A lysine on an exposed turn is where biotin attaches to the target, the biotin carboxyl carrier protein of acetyl-CoA carboxylase from Clostridia. The binder is a nanobody of 123 residues. All structures and binding effects here are model predictions, and experiments might show otherwise.

Target sequence: MDINDIYRIIDKFDASGCSELNLEMNGVCLGLKKTMHEAKCDVPVKKDNVRINTEQEQTVTTIQDVQPQSDEHIKEIKAPLVGTFYTAAGPDEEPFVKPGQSVHAGDVIGIIEAMKLMNEVTADCDGTVKEVAAENGTMVEYGQPLVILN

Starting nanobody: QVQLVESGGGLVQAGGSLRLSCAASGSPSYGDVMGWYRQAPGKERELVAAITFPGSTEYADSVKGRFTISRDNAKNTVYLQMNSLKPEDTAVYYCNFEKGVFSNKRLYGEDYWGKGTPVTVSS

The predicted pose of the binder on its target:
């Protein structure tokens, strides 16, 4: 699955009227949810939510590029989608994480704005932040390192 | 705690225009969503228009092309320009502010609602 396939999926999701899409393929997990203001104020069943599938864990072995041995214990939290990366909750707010800070799985480390949606980026494992690899307010690509953990 | 100060509204003839504003206290967040809902007598409250911090907008079908939502992030203020008003637009318009809050390493939303601004469109 490449970036162009992800763009097509996002376009279809945005046009489909679905409020949530979960997809897992080839070791890629894609979760899309529209943050709709109407869902906060109204009876919860205004629209049917259409799901493509019940989440299934599929692991597909891929040919991996050989990495230098010096990287073997470095964990990277990578962009789950293309979009604009924010390191803080707002322009006047402190960053979600800083170098030297401990994080646990599920902790918010950033936000990606993509195609009218704000998406939380969370740590997928425990660790200590080595560096924040992407700048606030910049476009990031699928799989681009955002936060590097020790 | 966020305070919302609404202004605008009132009585206008069909075909006229009004501009609503809603100023929120505090600092803006990238995850903020601001907008208006309206409720006519005997009807459910419905979305009119919403705008995100980056400027993405959404409109109800009934107001597309006639209403324009915009925001001033420096003033944390949202505006609704209502043109070509119809008697069917008569309702109480409520400012809504969904504030993004980061606390305890989590993001969550806090909803704030204005007191409501009556708009009456006469034939």
């Amino acid at each position: 699955m490449d970036i162009n396939d992800i763009y097509r999926i996002i376009d279809k999701f945005d046009a489909s009227g679905c409020s949530e899409l979960n997809l897992e393929m080839n070791g890629v997990c894609l979760g899309l949810k529209k943050t709709m203001h109407e869902a906060k104020c109204d009876v919860p069943v205004k629209k049917d939510n259409v799901r493509i599938n019940t989440e299934q864990e599929q692991t597909v072995t891929t040919i991996q590029d050989v990495q230098p041995q010096s990287d073997e214990h470095i964990k990277e939290i990578k962009a789950p989608l293309v979009g604009t990366f924010y390191t803080a909750a707002g322009p006047d707010e402190e960053p979600f994480v800083k170098p030297g800070q401990s994080v646990h799985a599920g902790d918010v480390i950033g936000i990606i704005e993509a195609m009218k949606l704000m998406n939380e980026v969370t740590a997928d494992c425990d660790g200590t932040v080595k560096e924040v690899a992407a700048e606030n307010g910049t476009m990031v690509e699928y799989g681009q390192p955002l936060v590097i953990l020790n | 705690q966020v305070q919302l100060v609404e202004s605008g509204g009132g009585l206008v003839q069909a075909g006229g225009s009004l501009r609503l504003s809603c100023a929120a206290s505090g600092s803006p967040s990238y995850g903020d969503v601001m907008g208006w809902y309206r409720q006519a007598p005997g009807k459910e409250r419905e979305l009119v228009a919403a705008i995100t911090f980056p400027g993405s907008t959404e409109y109800a079908d009934s107001v597309k092309g006639r209403f324009t939502i915009s925001r001033d992030n420096a003033k944390n203020t949202v505006y609704l320009q209502m043109n070509s008003l119809k008697p069917e637009d008569t309702a109480v318009y409520y400012c809504n502010f969904e504030k993004g809050v980061f606390s305890n390493k989590r993001l969550y939303g806090e909803d704030y609602w204005g007191k409501g601004t009556p708009v009456t469109v006469s034939s």

Numbering is sequential along each chain and follows no antibody scheme. Every mutation is in the binder, and each variant is compared with the reference, the best design so far.

For the P28→F + E98→Y + F102→Q + L107→H variant, we would expect weaker binding than the starting design's. In the reference, F102 and L107 of CDR3 cover a hydrophobic patch formed by the target's F96, V108 and I111. Polar replacements plausibly suit it less well, but the variant cannot be placed reliably, and no mutation can be singled out.

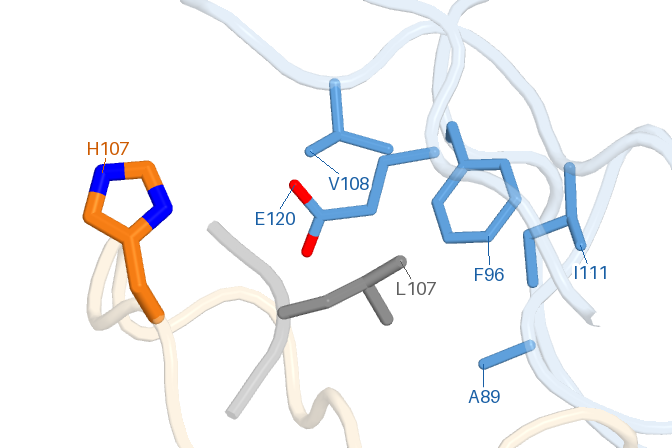
L107→H is overlaid on the reference pose near target F96, V108 and I111, with the old side chain gray, the new one orange and target residues blue. Throughout, dashed lines are the polar contacts of just the one model drawn; the text follows the consensus of the predictions, so the two can differ.

Judged against the reference, the P28→T + F102→P + L107→F variant's predicted hold is looser. Its pose is uncertain. Proline removes the aromatic ring that lies against target F96 and V108, while phenylalanine may be too bulky for the leucine's place.

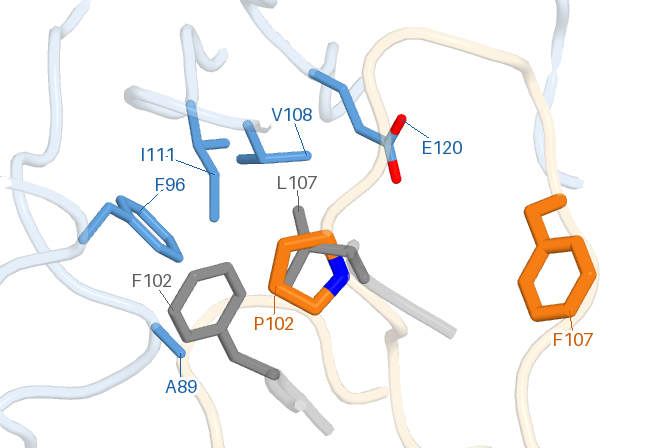
L107→F and F102→P are overlaid on the reference pose near target F96, V108 and I111.

Introduced into the reference, S29→W + V33→T + E58→Y + E98→N produces a computed loss in binding. Of the original residues, only S29 in CDR1 reaches the target, grazing A89 and G90. Tryptophan might crowd that loop, though no dependable pose confirms this.

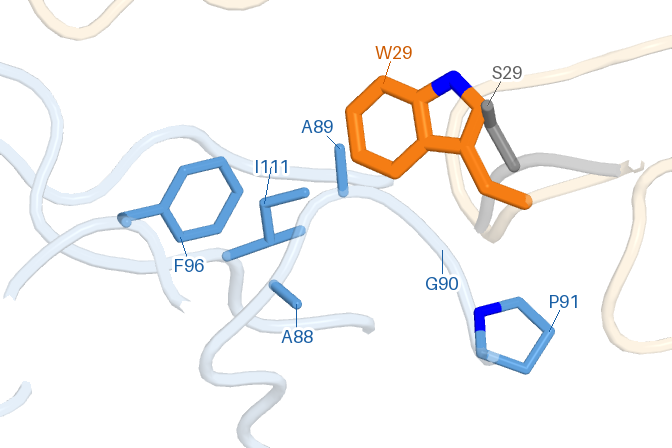
S29→W is overlaid on the reference pose near target A89, G90 and P91.

After S27→A + Y30→W + K105→D, the binder is expected to lose affinity. In the reference, its Y30 lies along target Y86 and the A88–P91 loop, and its K105 forms a salt bridge with target D107. The new arrangement is unresolved, but a larger ring may fit poorly, and aspartate would face a like charge.

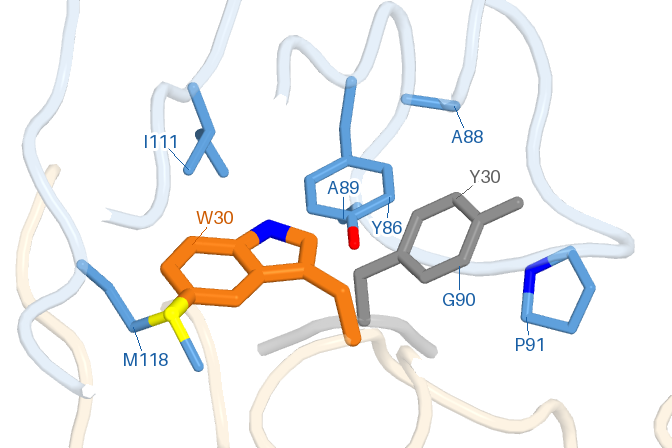
Y30→W is shown with target Y86, A88, A89, G90 and P91.

The modelled outcome of S56→Y is a more stable complex. Serine at this CDR2 position contacts only target K116. Tyrosine keeps that contact and also rests against target E113, forming a hydrogen bond with it, so its longer reach probably accounts for the gain. This variant becomes the reference.

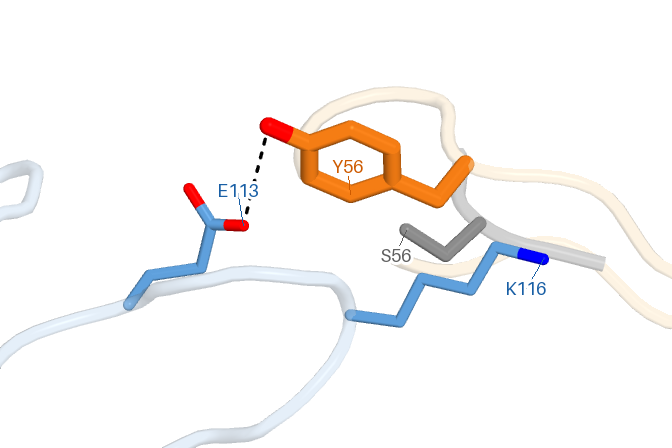
S56→Y is shown with target E113 and K116.

The prediction for Y30→K is a large loss in affinity. Tyrosine spreads its ring over the target's A88–P91 loop, with hydrogen bonds to target N136 and, backbone to backbone, A89. Lysine yields no trustworthy pose, suggesting that a flexible, charged chain cannot replace this broad, flat surface.

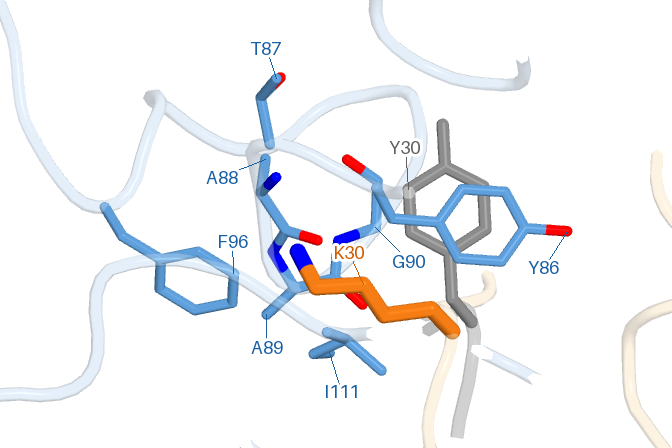
Y30→K is overlaid on the reference pose near target Y86, A88 and A89.

For the G55→D variant, we would expect weaker binding than the reference's. Neither residue at this CDR2 position holds a steady target contact, yet the binder shifts. Its Y30 gains target I111 and M118 but loses A88 and the bond to N136, its F102 gains I111, and its P28 leaves P91. Losing glycine's flexibility may reshape the loop.

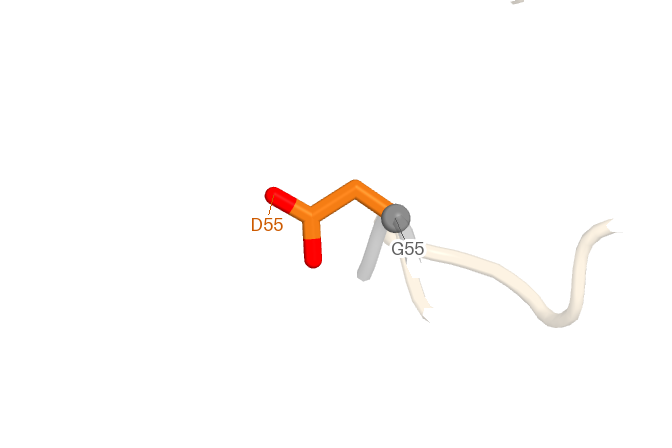
G55→D is shown with the old binder overlaid on the new pose and no target residue close enough to draw.

Against the reference, the P28→R + Y56→F + L107→N variant's modelled hold is far looser. Phenylalanine lacks the hydroxyl for bonding to target E113, and asparagine puts a polar amide where leucine meets the hydrophobic patch. Without a settled pose, the loss cannot be apportioned.

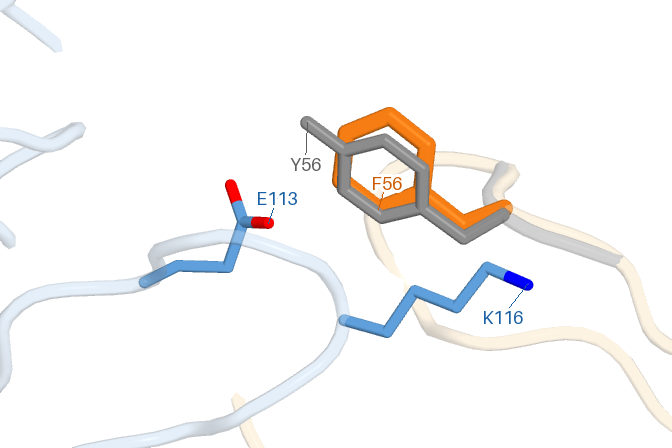
Y56→F is overlaid on the reference pose near target E113 and K116.

Introducing P28→T + P54→F + K105→R produces a large predicted gain in binding. In CDR2, F54 retains proline's contacts with target E113 and M118 and adds Y86 and K116. In CDR3, R105 preserves the salt bridge to target D107 and the backbone pairing with V108, while reaching Q101 and hydrogen bonding to the backbone of S102. T28 only brushes target P91, against which proline had rested.

Elsewhere, binder S29 bonds to the backbone of target A89, Y30 gains target I111 and Y56 gains target L117. Y30 gives up its bond to target N136, and F53 eases away from target P91. The wider ring and arginine's extra hydrogen-bond donors are plausible contributors, though neither is tested alone. All three mutations are carried forward.

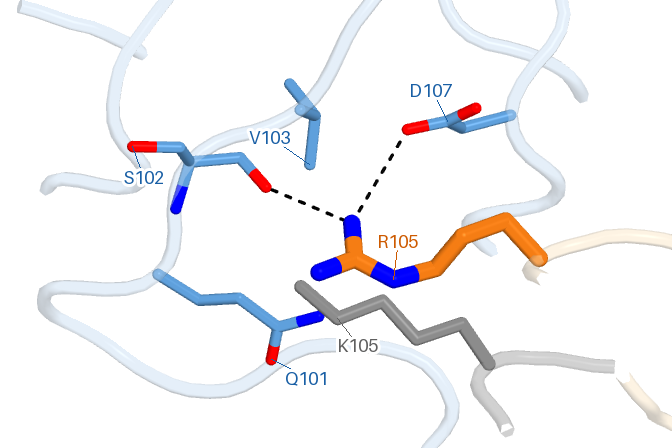
K105→R is shown with target Q101, S102, V103 and D107.

After S27→W + F53→N + L107→Y + Y108→L, the binder is predicted to show much lower affinity. Of the replaced residues, only L107 is closely engaged, with target F96, V108, I111 and E120. Tyrosine may overfill that space, but the variant's placement is too uncertain to tell.

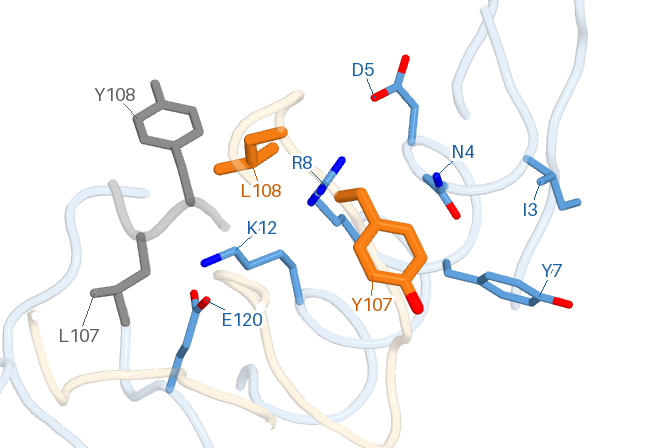
L107→Y and Y108→L are overlaid on the reference pose, with target residues including Y7, R8 and E120.

The computed outcome of Y56→F is a complex of about unchanged stability. Both rings lie against target K116 and L117. In this reference, tyrosine no longer bonds to target E113, which may explain why its hydroxyl is dispensable. The reference keeps Y56.

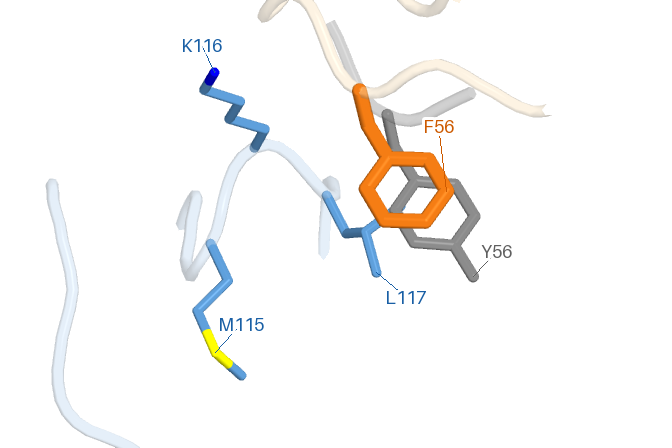
Y56→F is shown with target M115, K116 and L117.

The prediction for S27→A + V33→R + G55→D + S103→R is a gain in affinity. A27, R33 and R103 make no lasting target contact, and D55, like the glycine before it, merely skims target K116. Binder F53 settles back onto target P91, but the contacts otherwise explain little. All four mutations enter the reference, including G55→D, which was unfavorable alone in an earlier design; its cost may depend on context or be outweighed here.

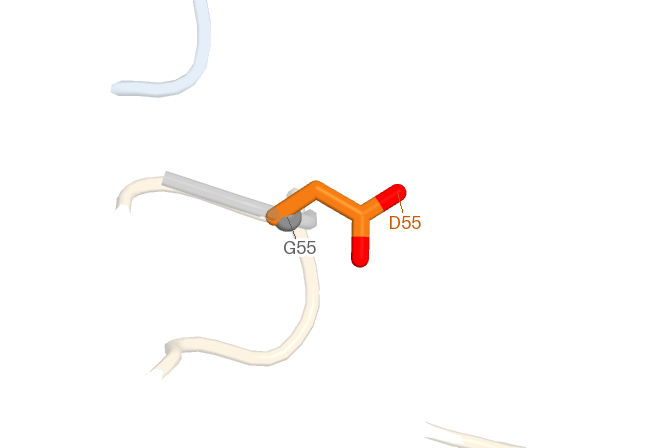
G55→D is shown with the old binder overlaid on the new pose, without any target residue in drawing range.

For the S29→R + Y30→R + Y56→F + E58→R variant, we would expect far weaker binding. No clear pose emerges. In the reference, S29 and Y30 both bond to the backbone of target A89. Since Y56→F alone was neutral and Y30→K was very costly, another long cation at position 30 is the leading suspect.

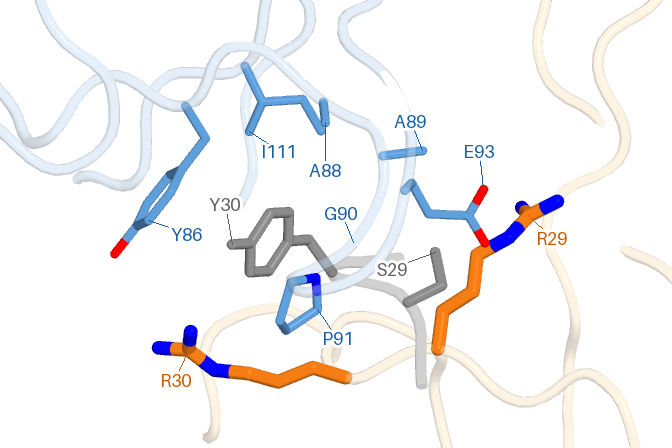
Y30→R and S29→R are overlaid on the reference pose near target Y86, A89 and P91.

Judged against the reference, the T28→P + F54→L + Y56→S + L107→F variant's predicted hold is much looser. It removes the CDR2 rings that contact target K116 and enlarges the leucine beside target I111. Either change could contribute, but the new contacts cannot be established.

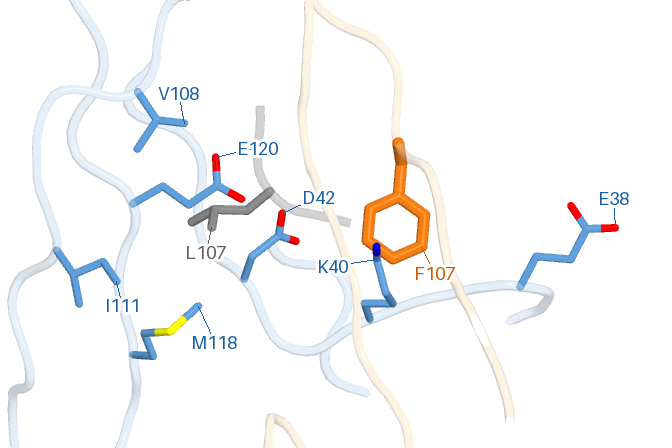
L107→F is overlaid on the reference pose near target V108, I111, M118 and E120.

Introduced into the reference, T52→H + Y56→F + R105→P produces a large computed loss in binding. Proline has neither arginine's charge for target D107 nor a backbone NH to offer target V108. Histidine also adds bulk where T52 grazes target K116. With no reliable pose, both explanations remain inferences.

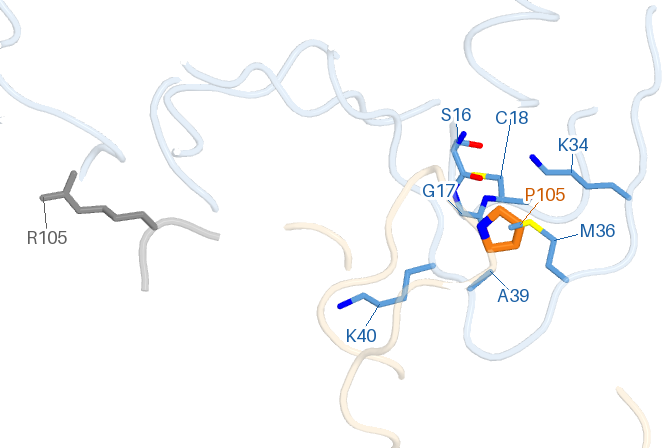
R105→P is overlaid on the reference pose, with target residues including C18, K34 and M36.

The best design carries S27→A + P28→T + V33→R + P54→F + G55→D + S56→Y + S103→R + K105→R. It is predicted to bind far better than the start, through a confidently modelled interface.

Final nanobody: QVQLVESGGGLVQAGGSLRLSCAASGATSYGDRMGWYRQAPGKERELVAAITFFDYTEYADSVKGRFTISRDNAKNTVYLQMNSLKPEDTAVYYCNFEKGVFRNRRLYGEDYWGKGTPVTVSS

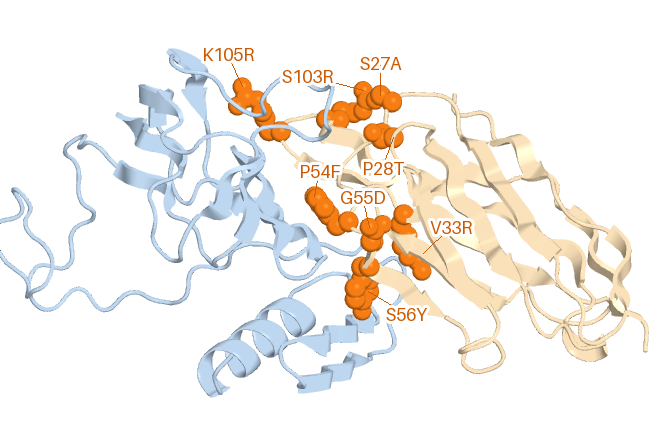
The final complex is shown with the target pale blue, the binder pale orange and side chains that differ from the start as orange spheres.

The predictions favor a binder that engages this target with all three loops. In CDR1, Y30 covers the target's A88–P91 loop, supported by a hydrogen bond from S29. In CDR2, aromatic rings at 54 and 56 meet target K116, with tyrosine or phenylalanine serving at 56. In CDR3, F102 and L107 cover the hydrophobic patch around target F96, while R105 and the unmutated R106 form salt bridges with target D107 and hydrogen bonds with the nearby backbone.

The clearest thing to avoid is trading the ring at 30 for a long, charged side chain. Polar or aromatic replacements at 107, glutamine or proline at 102, and aspartate or proline at 105 also look unfavorable, although each appears only alongside other mutations.